# Side-chain changes in a minibinder against a stress-response A/B barrel protein

A helical arginine, with glutamates and a hydrophobic patch nearby, marked the binding site on the target, a bacterial stress-response A/B barrel domain-containing protein. All structures and binding effects described here were computed, and none was measured.

Target sequence: MLETGPVGKVRNACKRCKIGLEMLVHIVCWKYTPETTPAQREEHIARLRVLPNIIPNIVSFEVGADVLHLERSFDTGLVVKYPDRADLDLYTDHPEHQKVAALGKEIADKVVSVDFFV

Starting binder sequence: GRNLREVDTFTADTREEAIERALALVAGREVEIEREPTQVIIRANRGRRVAIAIFAADGKYRAIIYAEQ

Backbone model:
Amino acid sequence: MLETGPVGKVRNACKRCKIGLEMLVHIVCWKYTPETTPAQREEHIARLRVLPNIIPNIVSFEVGADVLHLERSFDTGLVVKYPDRADLDLYTDHPEHQKVAALGKEIADKVVSVDFFV
Amino acid sequence: GRNLREVDTFTADTREEAIERALALVAGREVEIEREPTQVIIRANRGRRVAIAIFAADGKYRAIIYAEQ
Repeated sequence: MLETGPVGKVRNACKRCKIGLEMLVHIVCWKYTPETTPAQREEHIARLRVLPNIIPNIVSFEVGADVLHLERSFDTGLVVKYPDRADLDLYTDHPEHQKVAALGKEIADKVVSVDFFV
Repeated sequence: GRNLREVDTFTADTREEAIERALALVAGREVEIEREPTQVIIRANRGRRVAIAIFAADGKYRAIIYAEQ
């Protein structure tokens, strides 16, 4: 007696992939000024790291200090994924995000970003 | 309110003191705690939402309290 696999029972492993096909990736890197203190860097990262606890609809959120310290390296990096552009806009316009974005501009010489669909 | 906003901060001499004071602010509530080496996040998500972020700064520990508006 041979068992047959369930017909039509592939549990849509690709349906989340299809939903994620147009996921929006937001990448930001900061290069701090020479005057920026370690405490300011830690506050900046901490205020970023709390945002997924207070802003909805973030699929993934990673932030951290650079570990390679190359000539081309920045100091802090952020990678966020959202379901769509509307959720990125919700994040961007959130008052607590605006406060930490203003801090980042104050303590960084350079801020760069890229936003792209995957 | 659907959004948490910063409502207060405090400073403590040690990480343990900062955590104890944060837990006292949400005493009697069900909380979730996320711990990393330099940052702790304490959340009370039922009822009026609160989040507290604790991190090292200036040789001490700072806590930022976020609450539902």

The 69-residue binder laid its strands across a mostly helical target surface. Each variant was compared with its parent, the best design up to that point.

## The surroundings of target Arg47 and Ile54

The first variant combined N3D and I64R. Binder Asn3, in a loop, had grazed target His94, while Ile64 on strand 5 had rested against target Arg47. The pair was predicted to be severely damaging, and no reliable binding pose emerged. Repulsion between the new arginine and target Arg47 was a plausible cause, although this variant did not separate the changes.

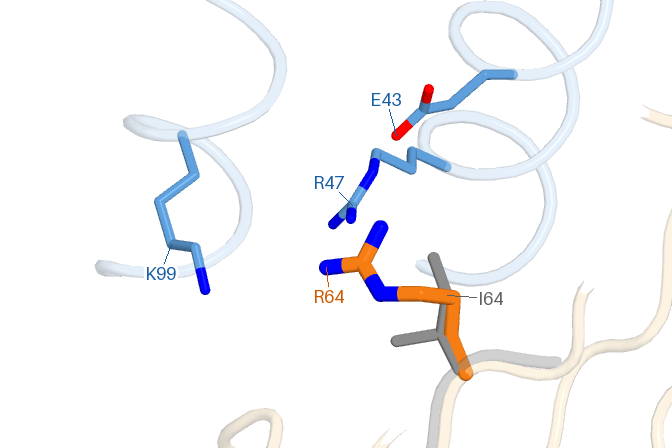
I64R is laid onto the parent's pose, with the old side chain in gray, the new one in orange and target Glu43, Arg47 and Lys99 in blue. Throughout, dashed lines are the polar contacts of just the one model drawn; a bond that most other predictions lack is treated as absent in the text.

D58R reversed the charge of a binder loop residue that had only brushed target Ala39. It was predicted to be tolerated, with no clear gain, and the parent was kept. Arg58 found no lasting partner, suggesting a peripheral position. Elsewhere, binder Phe55 gained contact with target Arg47, while binder Arg5 and Glu6 lost their respective salt bridges to target Glu96 and Arg47.

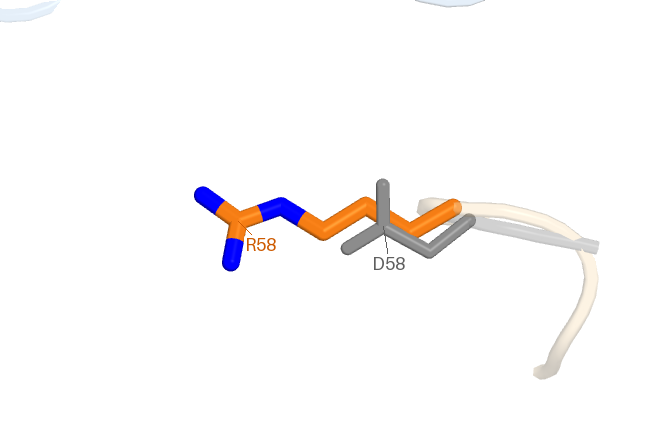
D58R is shown with the old binder laid onto the new pose and no target residue near enough to draw.

L4R replaced the binder's strand 1 leucine, which had lain against target Ile54. This variant underperformed badly in silico and could not be placed on the target with confidence. A charged side chain probably made a poor partner for the hydrocarbon surface of an isoleucine.

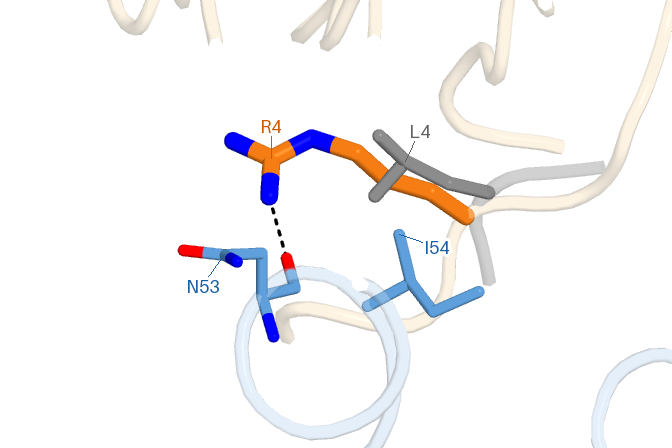
L4R is shown beside target Asn53 and Ile54.

I64R was next made alone, again replacing the binder's contact with target Arg47. It was predicted to be highly damaging and left no dependable pose. The change was thus harmful without N3D, probably because it put a long, positive side chain where a compact, neutral one had fitted against the target arginine.

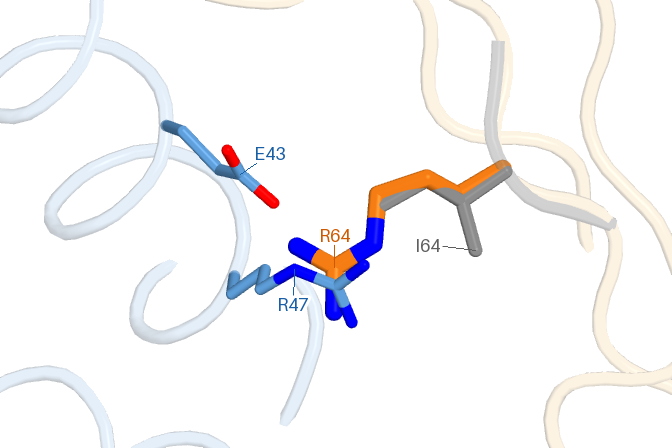
I64R is laid onto the parent's pose near target Glu43 and Arg47.

## Strand 1 and target Glu96

E6W changed binder Glu6, which had formed salt bridges with target Arg47 and Lys99 and a backbone hydrogen bond to target Glu96, despite lying near that residue's like charge. The variant fell far below the parent in silico, with no convincing pose. Losing the attraction to the basic residues apparently outweighed any relief from acidic repulsion.

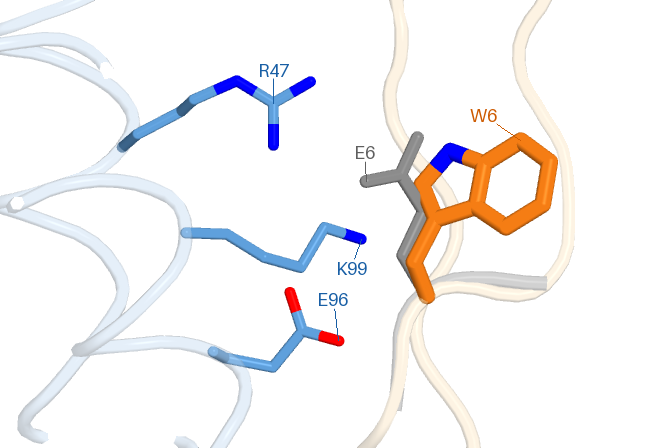
E6W is laid onto the parent's pose among target Arg47, Glu96 and Lys99.

R5K was paired with I64R. Binder Arg5 had lain along target Pro95 and Glu96, forming a salt bridge with the latter, and binder Ile64 had met target Arg47. The combination was predicted to be very damaging, and its pose was uncertain. Since I64R alone had done the same, the effect of the lysine remained unknown.

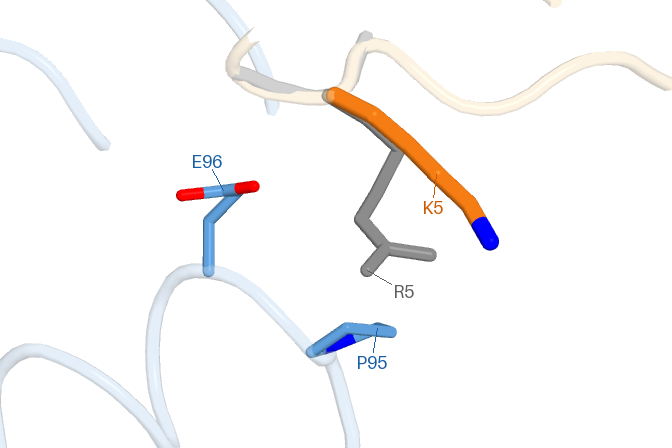
R5K is laid onto the parent's pose beside target Pro95 and Glu96.

E6V and R29E altered the binder glutamate that bridged target Arg47 and Lys99, and a binder loop arginine with no persistent target contact. The variant underperformed by a wide margin in silico and had no well-defined pose. Valine cannot form salt bridges, which made E6V the likelier cause, though neither change was isolated.

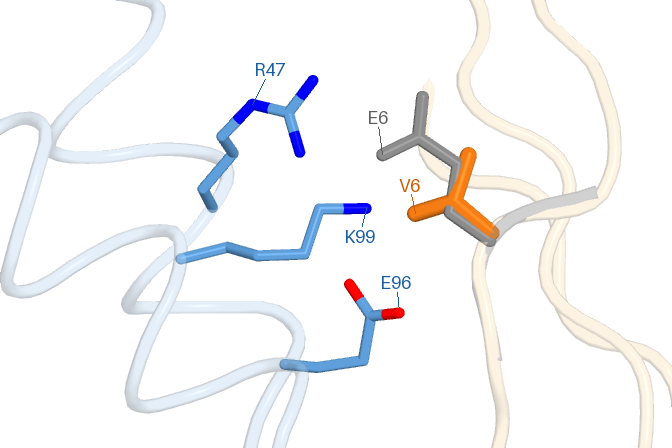
E6V is laid onto the parent's pose with target Arg47, Glu96 and Lys99.

E6D shortened the same glutamate, while Y66H replaced a binder strand 5 tyrosine that had covered target Val50, Ile54 and Glu96. Together they were predicted to be severely damaging. No trustworthy pose remained, and either the acid's shorter reach or the smaller, more polar ring could have been responsible.

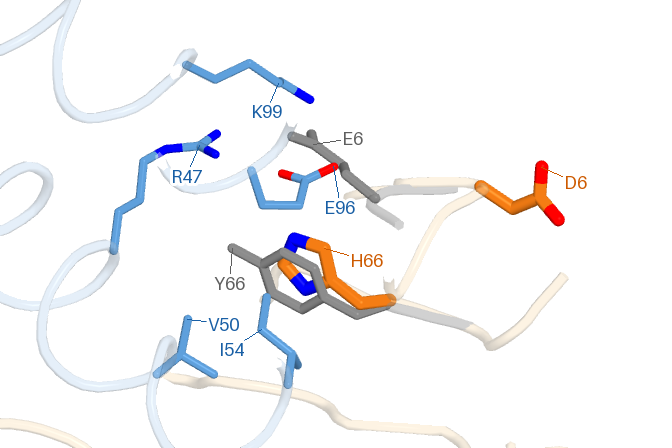
Y66H and E6D are laid onto the parent's pose with target Arg47, Val50, Ile54, Glu96 and Lys99.

## Strands 3 and 4 along the target helix

I41N placed an amide on binder strand 3, where isoleucine had leaned on target Asn53. The change was predicted to be advantageous, and this variant became the parent. Binder Asn41 formed a hydrogen bond to the backbone of target Arg49. A polar side chain probably suited this stretch of helix because it could engage groups that isoleucine could only cover.

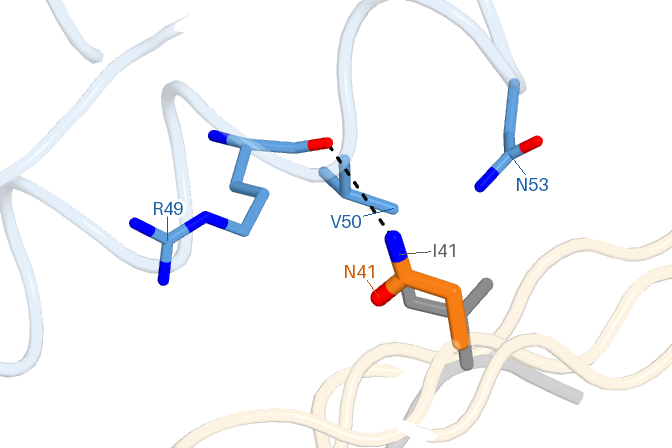
I41N is shown with target Arg49, Val50 and Asn53.

A51V and A56G both lay on binder strand 4. Ala51 had scarcely reached target Asn53 and Ile54, and Ala56 had grazed target Glu42. The variant outperformed the parent in silico, and both changes were carried forward. Val51 now packed against target Ile54, whereas Gly56 remained marginal. Target Asn53 also gained contact with binder Asn41, a hydrogen bond from binder Glu34 and, at its backbone, another from binder Arg49. Valine may have filled a gap at the hydrophobic patch, but its contribution was not separated from that of glycine.

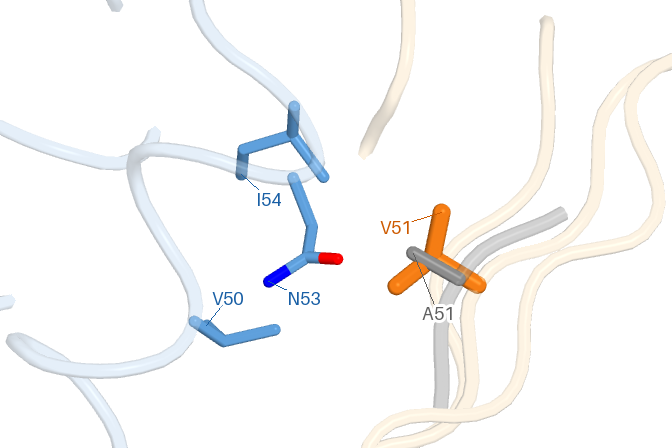
A51V is shown with target Val50, Asn53 and Ile54.

Q39W and A53M enlarged side chains on binder strands 3 and 4. Gln39 had touched target Ala46 and Arg49 and hydrogen-bonded to the Ala46 backbone, while Ala53 had met target Val50. The pair was predicted to be advantageous and defined the new parent. Trp39 lay against target Arg49, and Met53 spanned target Ala46, Arg49 and Val50. Broader coverage of the helix plausibly outweighed the losses, which included hydrogen bonds from binder Glu34 to target Asn53 and from binder Thr38 to target Arg49.

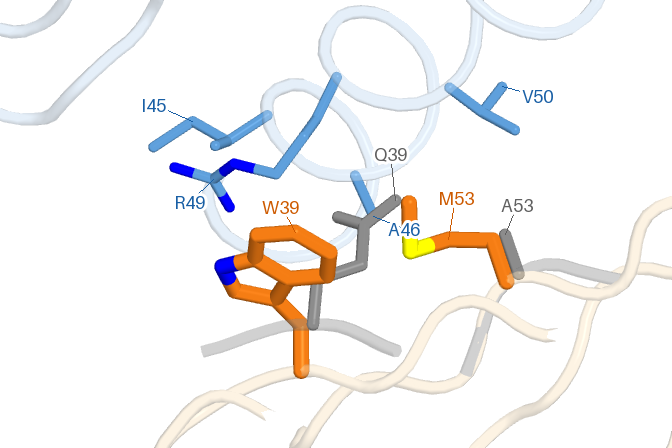
Q39W and A53M are shown with target Ile45, Ala46, Arg49 and Val50.

## The target's basic side chains

E6Y put an aromatic ring in place of the binder glutamate paired with target Arg47 and Lys99. In silico, the variant greatly underperformed its parent. Tyr6 only skimmed target Glu96 and Lys99, and neighboring binder Arg5 lost its hold on target Pro95 and Glu96. The glutamate therefore seemed to help position this part of strand 1.

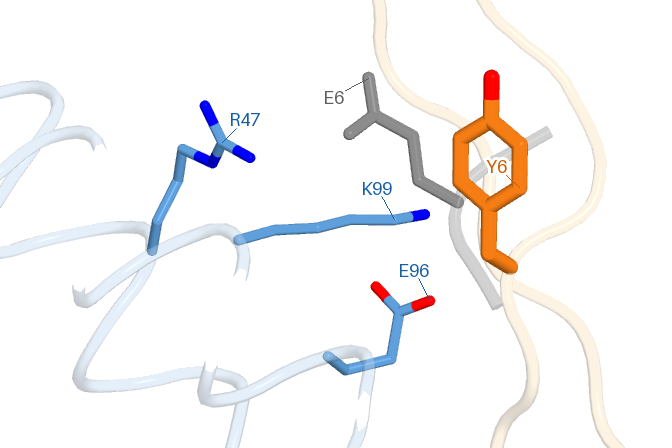
E6Y is shown with target Arg47, Glu96 and Lys99.

W39S and M53A trimmed the binder side chains that together covered target Ala46, Arg49 and Val50. The combination was predicted to be strongly damaging. Ser39 hardly reached target Ala46, and Ala53 retained only target Val50. Binder Glu36 and Thr38 made new contacts, but binder Phe55 left target Glu42, and binder Glu6 lost its bridge to target Arg47. The small residues probably left too little surface against the helix.

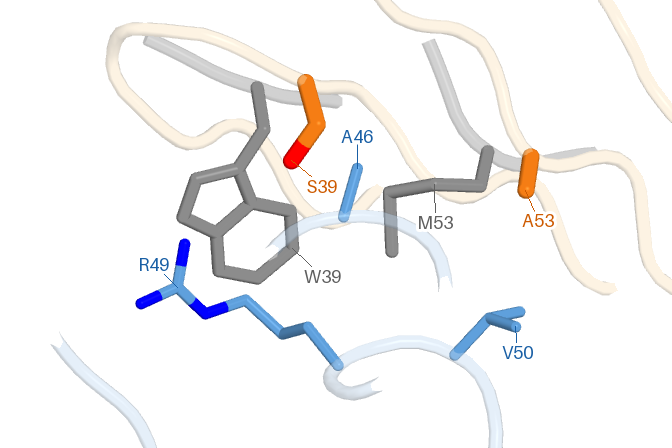
M53A and W39S are shown with target Ala46, Arg49 and Val50.

W39I exchanged only the binder tryptophan that lay against target Arg49. This variant trailed far behind the parent in silico. Ile39 settled on target Val50 and Asn53 instead, while binder Arg43 lost its packing on Asn53 and binder Arg5 parted from target Glu96. Hydrophobicity alone seemed insufficient, perhaps because a broad, flat ring can lie along an arginine in a way that a branched chain cannot.

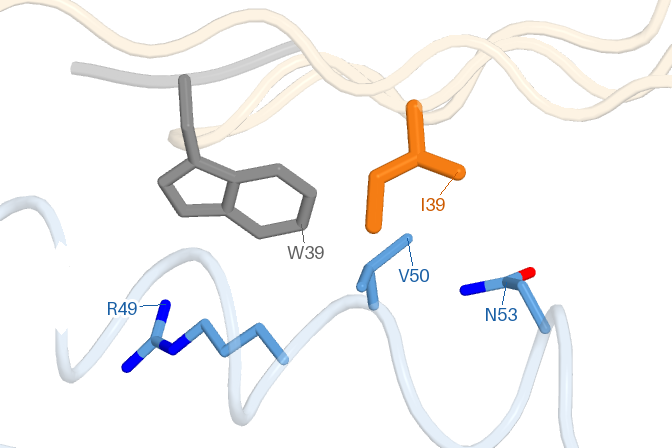
W39I is shown with target Arg49, Val50 and Asn53, with the old binder laid onto the new pose.

R62N and I64Q introduced amides on binder strand 5. Arg62 had formed a salt bridge with target Glu43 while sitting near the like-charged target Arg47, which Ile64 touched. The predicted damage was large. Asn62 had no steady partner, Gln64 only brushed Arg47, and the strand 1 salt bridges to target Glu96 and Arg47 disappeared. New contacts from binder Asn3, Leu4 and Val51 apparently could not replace the lost charge pairing and packing.

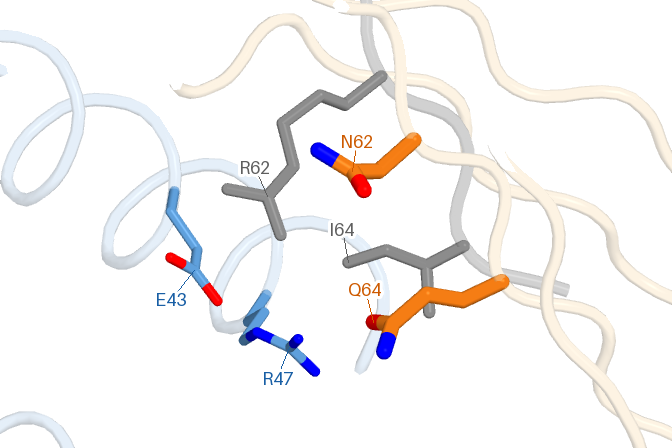
I64Q and R62N are shown with target Glu43 and Arg47.

E6D, made alone, kept the charge of the binder residue bridging target Arg47 and Lys99 but shortened it by a methylene group. It was predicted to be highly damaging. Asp6 preserved the salt bridge to target Arg47 and the backbone hydrogen bond to target Glu96, yet no longer paired with Lys99. This suggested that the position required reach as well as negative charge.

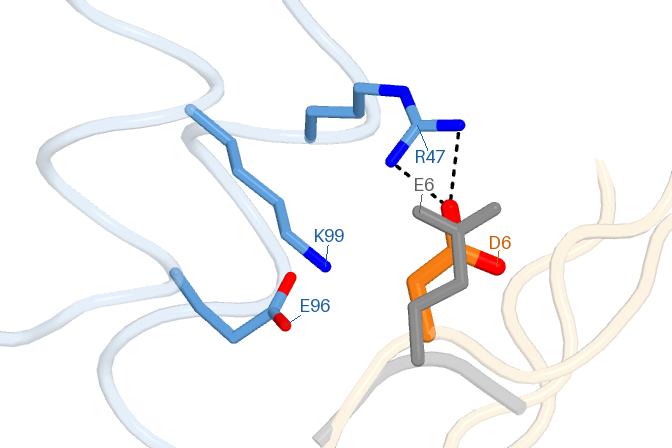
E6D is shown with target Arg47, Glu96 and Lys99.

## The nonpolar surface from target Ala46 to Ile54

M53V and F55K altered binder strand 4, where Met53 had covered target Ala46, Arg49 and Val50, and Phe55 had rested on target Glu42, Glu43 and Ala46. The variant underperformed in silico. Neither new residue kept a stable contact, and the binder shifted, bringing its Arg2 to the backbone of target Ile55 and its Asn3 to target Pro56 and His94. Removing the large nonpolar side chains probably unseated the strand from the helix.

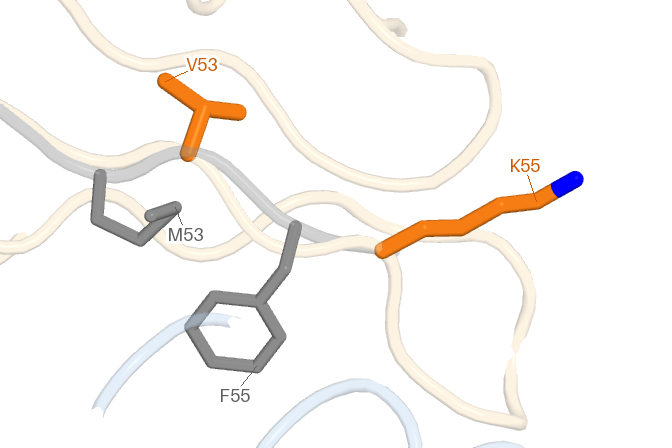
M53V and F55K are shown with the old binder laid onto the new pose and no target residue near enough to draw.

G56K came with Y66I. Binder Gly56 had lain just within reach of target Glu42, and binder Tyr66 had contacted target Val50, Ile54 and Glu96. The pair was predicted to be very damaging. Lys56 stayed marginal, while Ile66 kept the hydrophobic partners but lost Glu96, and binder Arg5 detached from target Pro95 and Glu96. Tyrosine may have tied these regions together, although an effect of the lysine could not be excluded.

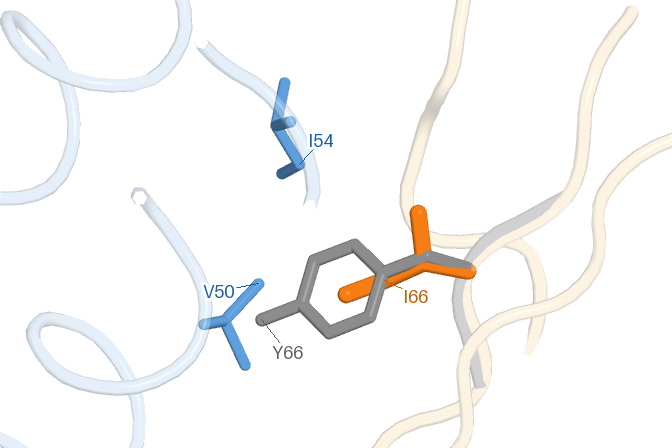
Y66I is shown with target Val50 and Ile54, with the old binder laid onto the new pose.

L4N and I64W replaced the binder residues resting on target Ile54 and Arg47, respectively. The variant underperformed heavily in silico. Asn4 still touched target Ile54 and added a backbone-to-backbone hydrogen bond, while Trp64 covered target Glu43 and Arg47, so the local contacts did not explain the result. The loss of salt bridges from binder Arg5 to target Glu96 and from binder Glu6 to target Arg47 may have contributed.

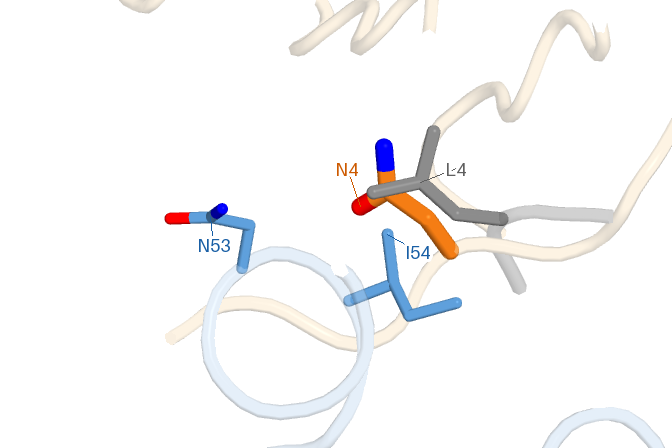
L4N is shown with target Asn53 and Ile54.

## The whole interface

The best design overall was the variant that added Q39W and A53M to I41N, A51V and A56G. It far outperformed the starting design in silico, and its interface was predicted with confidence.

Final binder sequence: GRNLREVDTFTADTREEAIERALALVAGREVEIEREPTWVNIRANRGRRVVIMIFGADGKYRAIIYAEQ

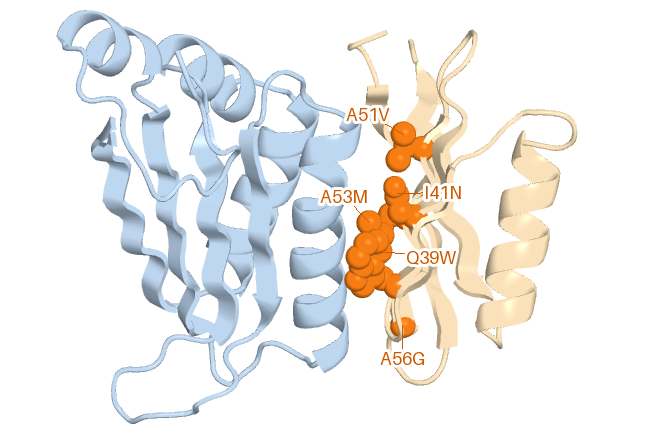
The whole final complex is shown with the target in pale blue, the binder in pale orange and the side chains that differ from the start as orange spheres.

At the charged part of the site, the predictions favored glutamate at binder position 6, long enough to pair with target Arg47 and Lys99. Binder Arg5 and Arg62 complemented target Glu96 and Glu43, although neither was changed alone. Compact, neutral Ile64 on the binder suited the spot against target Arg47.

Along the helix, the predictions favored broad packing, with binder Trp39 against target Arg49, binder Met53 and Phe55 around target Ala46, and binder Leu4, Val51 and Tyr66 around target Ile54. The evidence for binder positions 51, 53, 55 and 66 came only from paired changes. At binder position 41 they preferred polar asparagine, which hydrogen-bonded to target Asn53 in the final model.

The predictions argued against arginine at binder positions 4 or 64, a shorter or uncharged residue at position 6, and smaller replacements for the large side chains covering the helix.